Scientist: The target is a nuclear receptor domain-containing protein from Caenorhabditis: MSPAFEICTVCEVRANVELRYGAVCCNACRIFFYRNFRSLDFPSECQTPGQCHDNWKWCEYCHFKKCVSAGMRPPLKYFLER

The starting antibody Fv, numbered sequentially along each chain, is: VH: QVQLKESGPGLVAPSQSLSITCTVSGFSLIYPDDHWVRQPPGKGLEWLGVITFINIKTYNSALMSRVSISKDNSKSQVFLKMKSLQTDDTAMYYCARLYIFTDEDGLYYIYWGQGTSVTVSS VL: QAVVTQESALTTSPGETVTLTCRSSTGAVTTGDRANWVQEKPDHLFTGLIGGTSNRNPGVPARFSGSLIGDKAALTITGAQTEDEAIYFCALYSGLVWVFGGGTKLTVL

Colleague: Every structure and effect on binding here is a computer prediction, not a measurement.

Scientist: What happens in the first step, light Y93D?

Colleague: Computed binding stays about level, so the template, our best design so far, is unchanged. Neither side chain at this CDR-L3 position keeps a steady hold on the target.

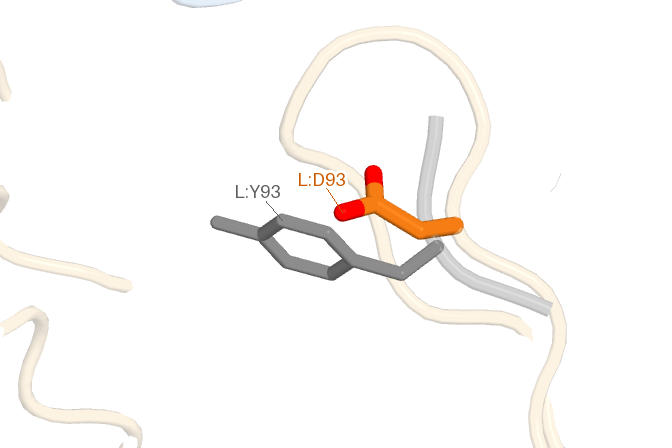
Light Y93D is shown with the old side chain in gray overlaid on the new in orange, and no target residue (blue in close-ups) near enough to draw. The close-ups each come from a single predicted structure, whose polar contacts are dashed; the description keeps to bonds found in a majority of the models.

Scientist: And light G95S, in the same loop?

Colleague: It is predicted to bind better and becomes the template. Neither glycine nor serine touches the target consistently. Heavy F53 picks up packing against target F42, but the contacts don't explain how the serine helps.

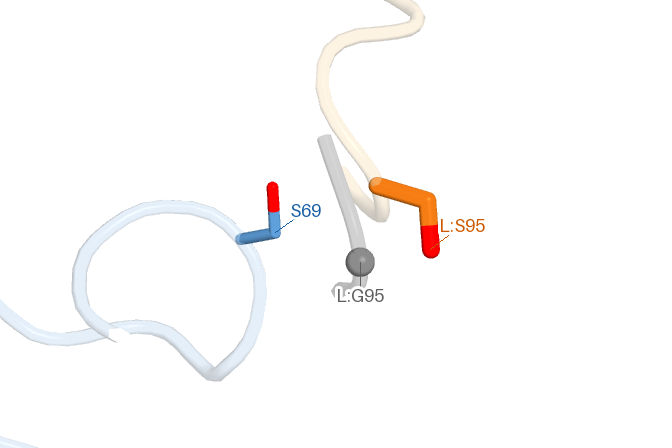
Light G95S is shown near target S69.

Scientist: What about heavy D33H, in CDR-H1?

Colleague: Computed binding drops sharply. The aspartate forms a salt bridge with target R73, whereas the histidine variant cannot be placed reliably. Histidine is mostly uncharged, so the loss of the negative charge is a likely cause.

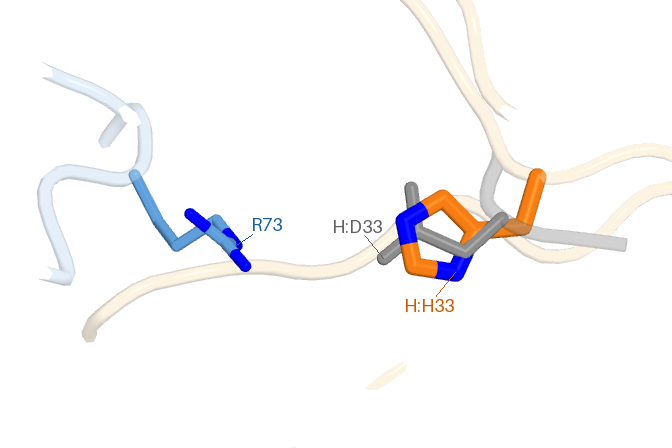
Heavy D33H is shown with target R73.

Scientist: How do heavy F101Y and D103E fare together in CDR-H3?

Colleague: They are predicted to bind about as well, and neither is kept. The phenylalanine lies against target P75, L76 and F79, while tyrosine retains only L76. Glutamate trades the aspartate's hydrogen bond to the target L76 backbone for one to the Y21 backbone, plus a salt bridge with target R20. Gains and losses may cancel.

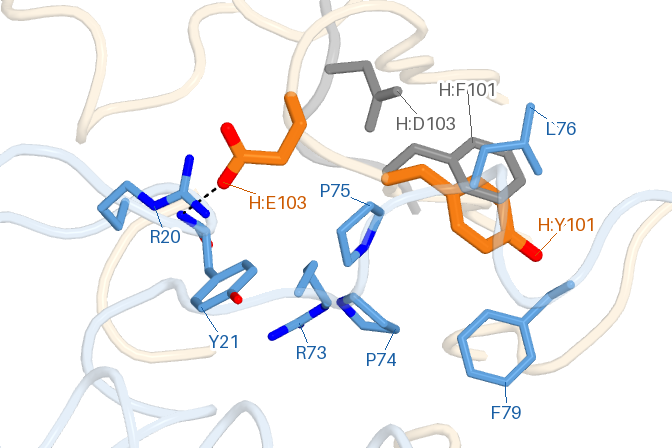
Heavy F101Y and D103E are shown with target R20, Y21, P75, L76 and F79.

Scientist: And heavy F27M with F101W?

Colleague: Computed binding hardly moves, so the template stands. In CDR-H1, methionine loses only a glancing touch on target F79. Tryptophan keeps target P75 and L76 but also loses F79. This nonpolar patch seems to accept different aromatic rings.

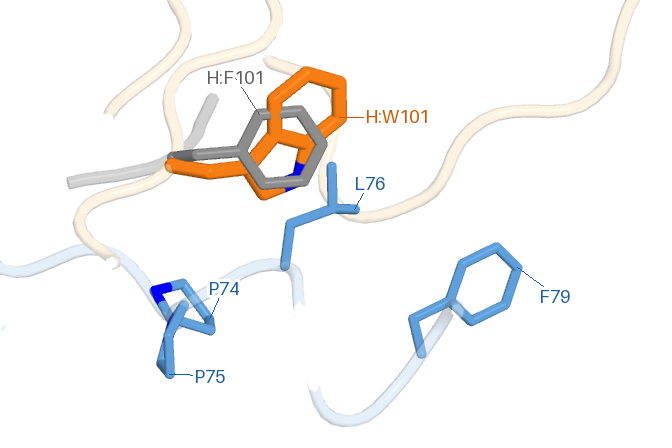
Heavy F101W is shown with target P74, P75, L76 and F79.

Scientist: What does heavy I100E do?

Colleague: It is predicted to bind far worse. The CDR-H3 isoleucine rests against target R73, and glutamate keeps that contact and adds a salt bridge. However, heavy Y31 loses its hydrogen bond to the target F37 backbone, and heavy Y31 and F53 both leave target F42. With heavy D33 already pairing with the arginine, burying another acid may cost more than it returns.

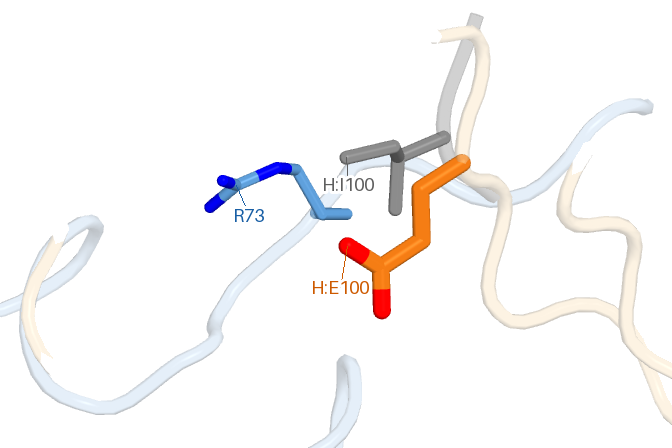
Heavy I100E is shown beside target R73.

Scientist: And next door, heavy Y99R?

Colleague: Computed binding goes down. The tyrosine's packing against target F79 gives way to a salt bridge with target E81. Water competes for charged groups, so that pair may be a poor substitute for an aromatic contact.

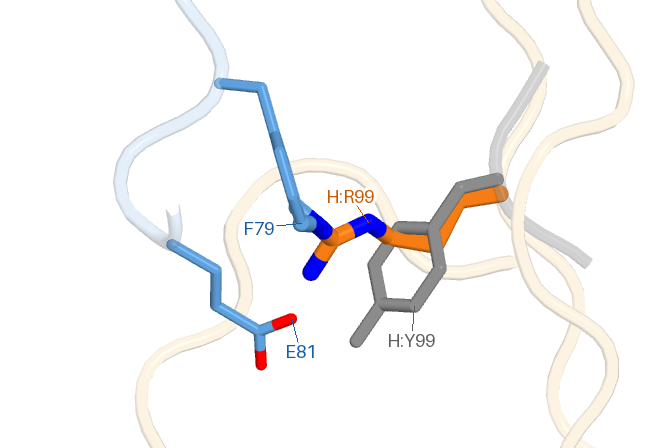
Heavy Y99R is shown with target F79 and E81.

Scientist: What about heavy F101I with D103M?

Colleague: The pair is predicted to bind much worse. In the template these residues cover target P75, L76 and F79 and hydrogen bond to the L76 backbone, but the variant has no dependable docking. Losing the ring may matter, though this step can't separate the changes.

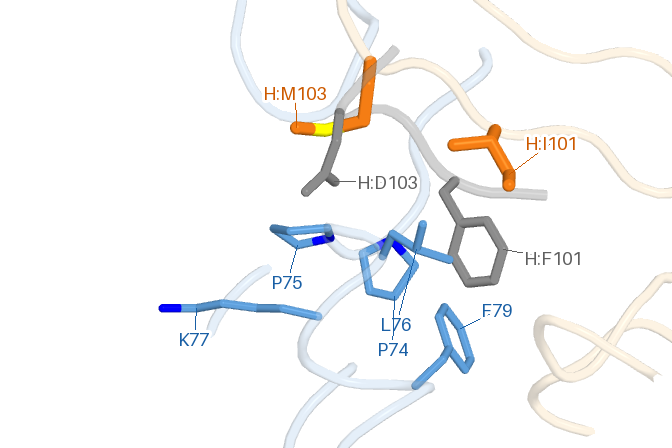
Heavy F101I and D103M are shown with target P75, L76, K77 and F79.

Scientist: How does heavy F53V fare, in CDR-H2?

Colleague: Computed binding falls steeply. The phenylalanine spans target F42, F64, V68 and R73, and with valine the binder's placement becomes uncertain. Valine is also hydrophobic, but probably too short to fill this largely nonpolar site.

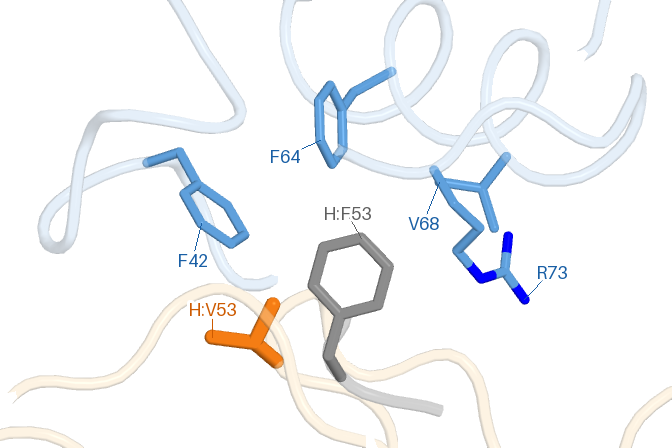
Heavy F53V is shown among target F42, F64, V68 and R73.

Scientist: And heavy D103G alone?

Colleague: It is predicted to bind much the same and isn't carried forward. Glycine gives up the contacts with target P75 and L76, while neighboring heavy T102 gains hydrogen bonds to the target backbone at P74 and L76. The aspartate looks dispensable, perhaps because the loop adjusts.

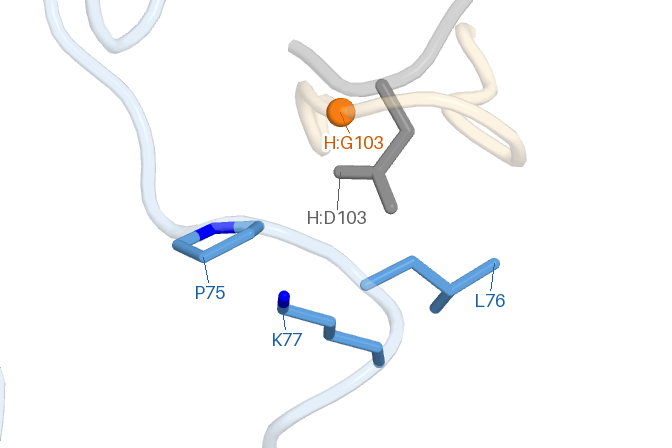
Heavy D103G is shown with target P75, L76 and K77.

Scientist: What comes of heavy I56L with F101Y?

Colleague: Computed binding is essentially unchanged, and the template stays. In CDR-H2, leucine keeps target K65 but loses V68. Tyrosine holds target P75 and L76 but loses F79. Both preserve their side chain's general character, which may be why they are tolerated.

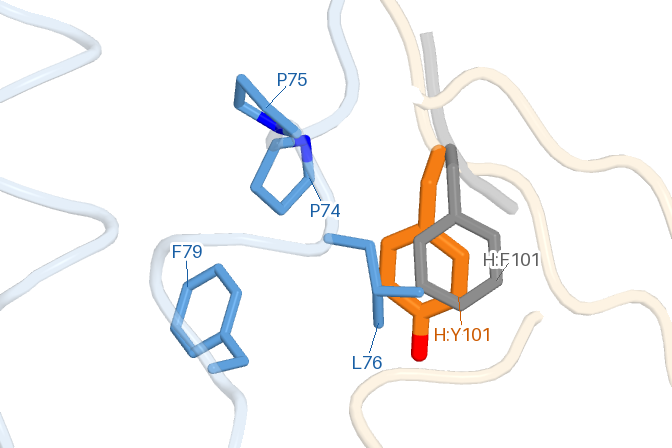
Heavy F101Y is shown with target P74, P75, L76 and F79.

Scientist: And heavy D33F with F53Q?

Colleague: That design is predicted to bind far worse. It removes both the acid that pairs with target R73 and the ring against target F42, F64 and V68, and no trustworthy arrangement emerges. Both positions are sensitive on their own, so either change could be responsible.

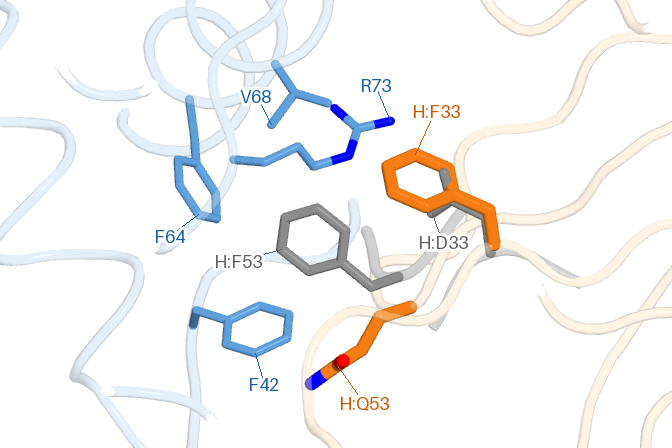
Heavy D33F and F53Q are overlaid on the template's pose, with target F42, F64, V68 and R73.

Scientist: What about heavy T102I?

Colleague: Computed binding goes down a long way. The threonine nestles against target Y21, G22 and R73 and hydrogen bonds to the R73 backbone, while the isoleucine variant finds no convincing fit. Either the extra bulk or the missing hydroxyl could be the cause.

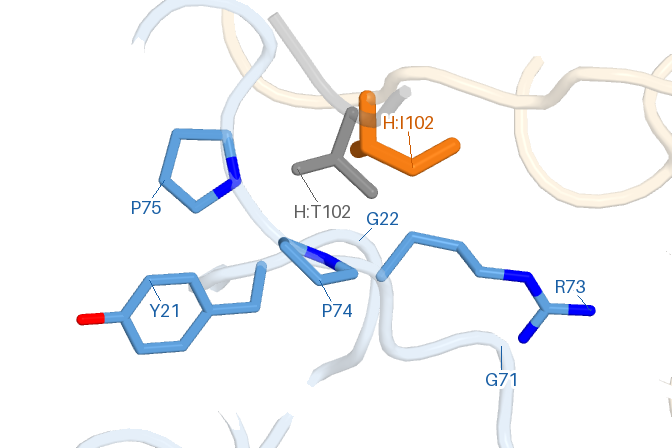
Heavy T102I is shown with target Y21, G22, R73 and P74.

Scientist: How does heavy D33E do?

Colleague: Computed binding goes up, making this the new template. Glutamate preserves the salt bridge with target R73 and also packs against it, so the same charge with a longer reach seems to fit better. Elsewhere the binder gains packing on target S44, Y61 and P74, while losing some on F42.

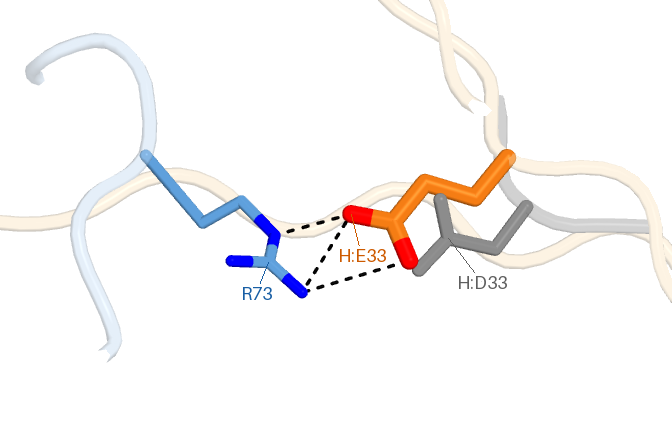
Heavy D33E is shown with target R73.

Scientist: And heavy I30K with I56L?

Colleague: Together they are predicted to bind worse. In CDR-H1, lysine only grazes target Y78, F79 and E81, as isoleucine does. Leucine keeps target Y61, F64 and K65 and adds V68. Farther off, CDR-H3 loses contacts with target P74 and P75, which may contribute, but neither change can be singled out.

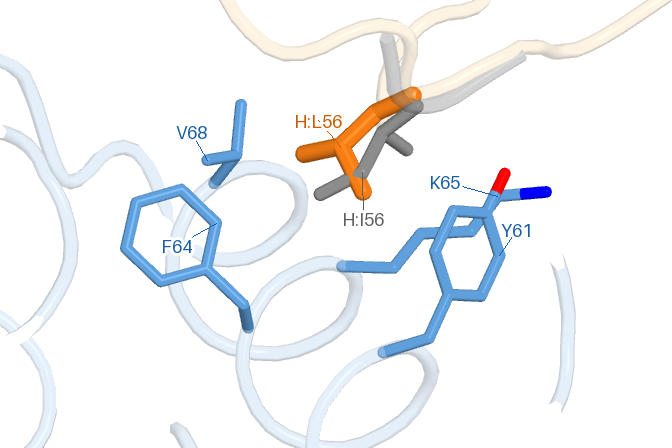
Heavy I56L is shown with target Y61, F64, K65 and V68.

Scientist: What about heavy I54K with T102P?

Colleague: This pair is predicted to bind better, and both enter the template. In CDR-H2, lysine keeps the isoleucine's packing on target F42 and F64, adds F37 and hydrogen bonds to the S39 backbone. Its long carbon chain and polar tip plausibly suit that mix. Proline gives up the threonine's hydrogen bonds but sits against target Y21, R73, P74 and P75. The credit can't be divided, though bulk now seems the likelier problem with heavy T102I.

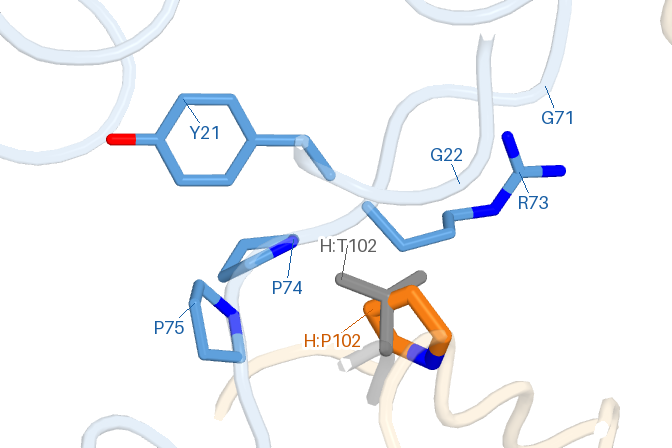
Heavy T102P is shown with target Y21, R73, P74 and P75.

Scientist: And heavy I56W?

Colleague: Computed binding drops a great deal. Tryptophan meets the same target residues, Y61, F64 and K65, but heavy Y31 loses packing on target F37 and Y78, as does heavy E33 on target R73. The large ring may push the binder out of position.

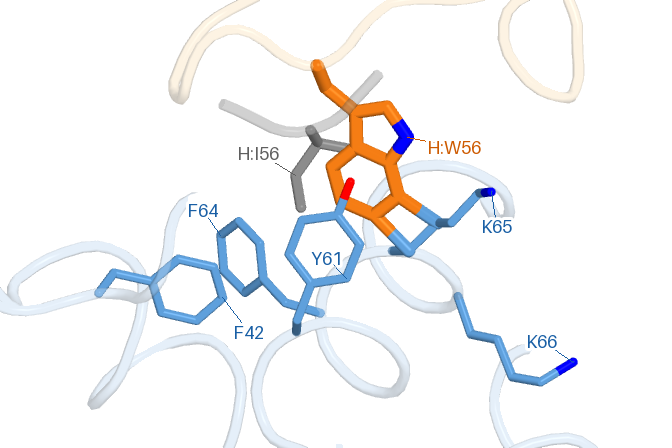
Heavy I56W is shown with target Y61, F64 and K65.

Scientist: What does heavy P102A do?

Colleague: It is predicted to bind about equally well, so proline stays. Alanine still touches target Y21, R73 and P75, and its backbone NH, which proline lacks, allows a hydrogen bond to the target P74 backbone. Compactness seems to matter more here than the proline ring.

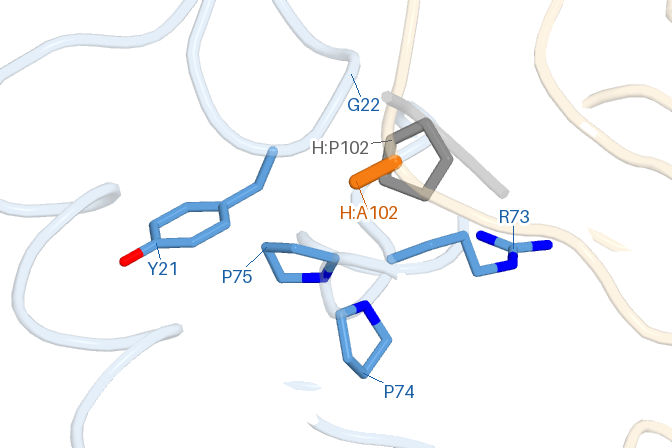
Heavy P102A is shown with target Y21, R73, P74 and P75.

Scientist: Which design is best overall?

Colleague: The one carrying light G95S and heavy D33E, I54K and T102P, which is predicted to bind far better than the start, with a confidently modelled interface: VH: QVQLKESGPGLVAPSQSLSITCTVSGFSLIYPEDHWVRQPPGKGLEWLGVITFKNIKTYNSALMSRVSISKDNSKSQVFLKMKSLQTDDTAMYYCARLYIFPDEDGLYYIYWGQGTSVTVSS VL: QAVVTQESALTTSPGETVTLTCRSSTGAVTTGDRANWVQEKPDHLFTGLIGGTSNRNPGVPARFSGSLIGDKAALTITGAQTEDEAIYFCALYSSLVWVFGGGTKLTVL

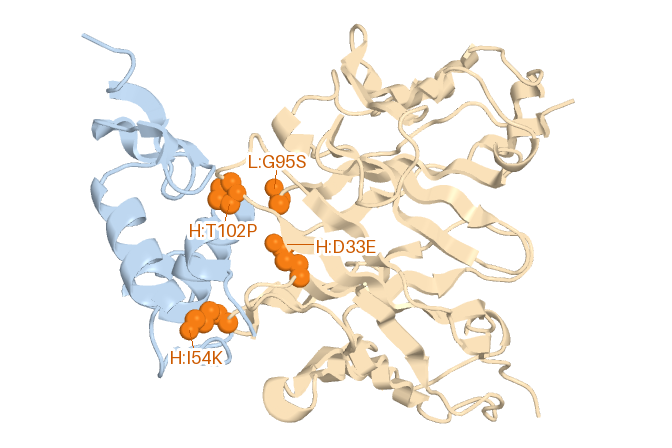
The final complex is shown with the target in pale blue, the binder in pale orange and the changed side chains as orange spheres.

Scientist: So what does this target want from a binder?

Colleague: The predictions favor a mostly heavy-chain interface built around target R73, with an acid at heavy 33, preferably glutamate, and nonpolar packing from heavy I100 and F53. That phenylalanine also covers target F64 and V68, beside a medium-sized aliphatic residue at heavy 56. Aromatic rings at heavy 31, 99 and 101 meet target F79 and its surroundings, and a compact residue at heavy 102 fits against target Y21 and P75. Serine at light 95 is favored for unclear reasons, and lysine at heavy 54 as part of a pair.

The predictions argue against removing the charge at heavy 33, shrinking heavy 53, or adding bulk at heavy 56 or 102. They also disfavor swapping the packing residues at heavy 99 and 100 for charged ones, even when a new salt bridge forms.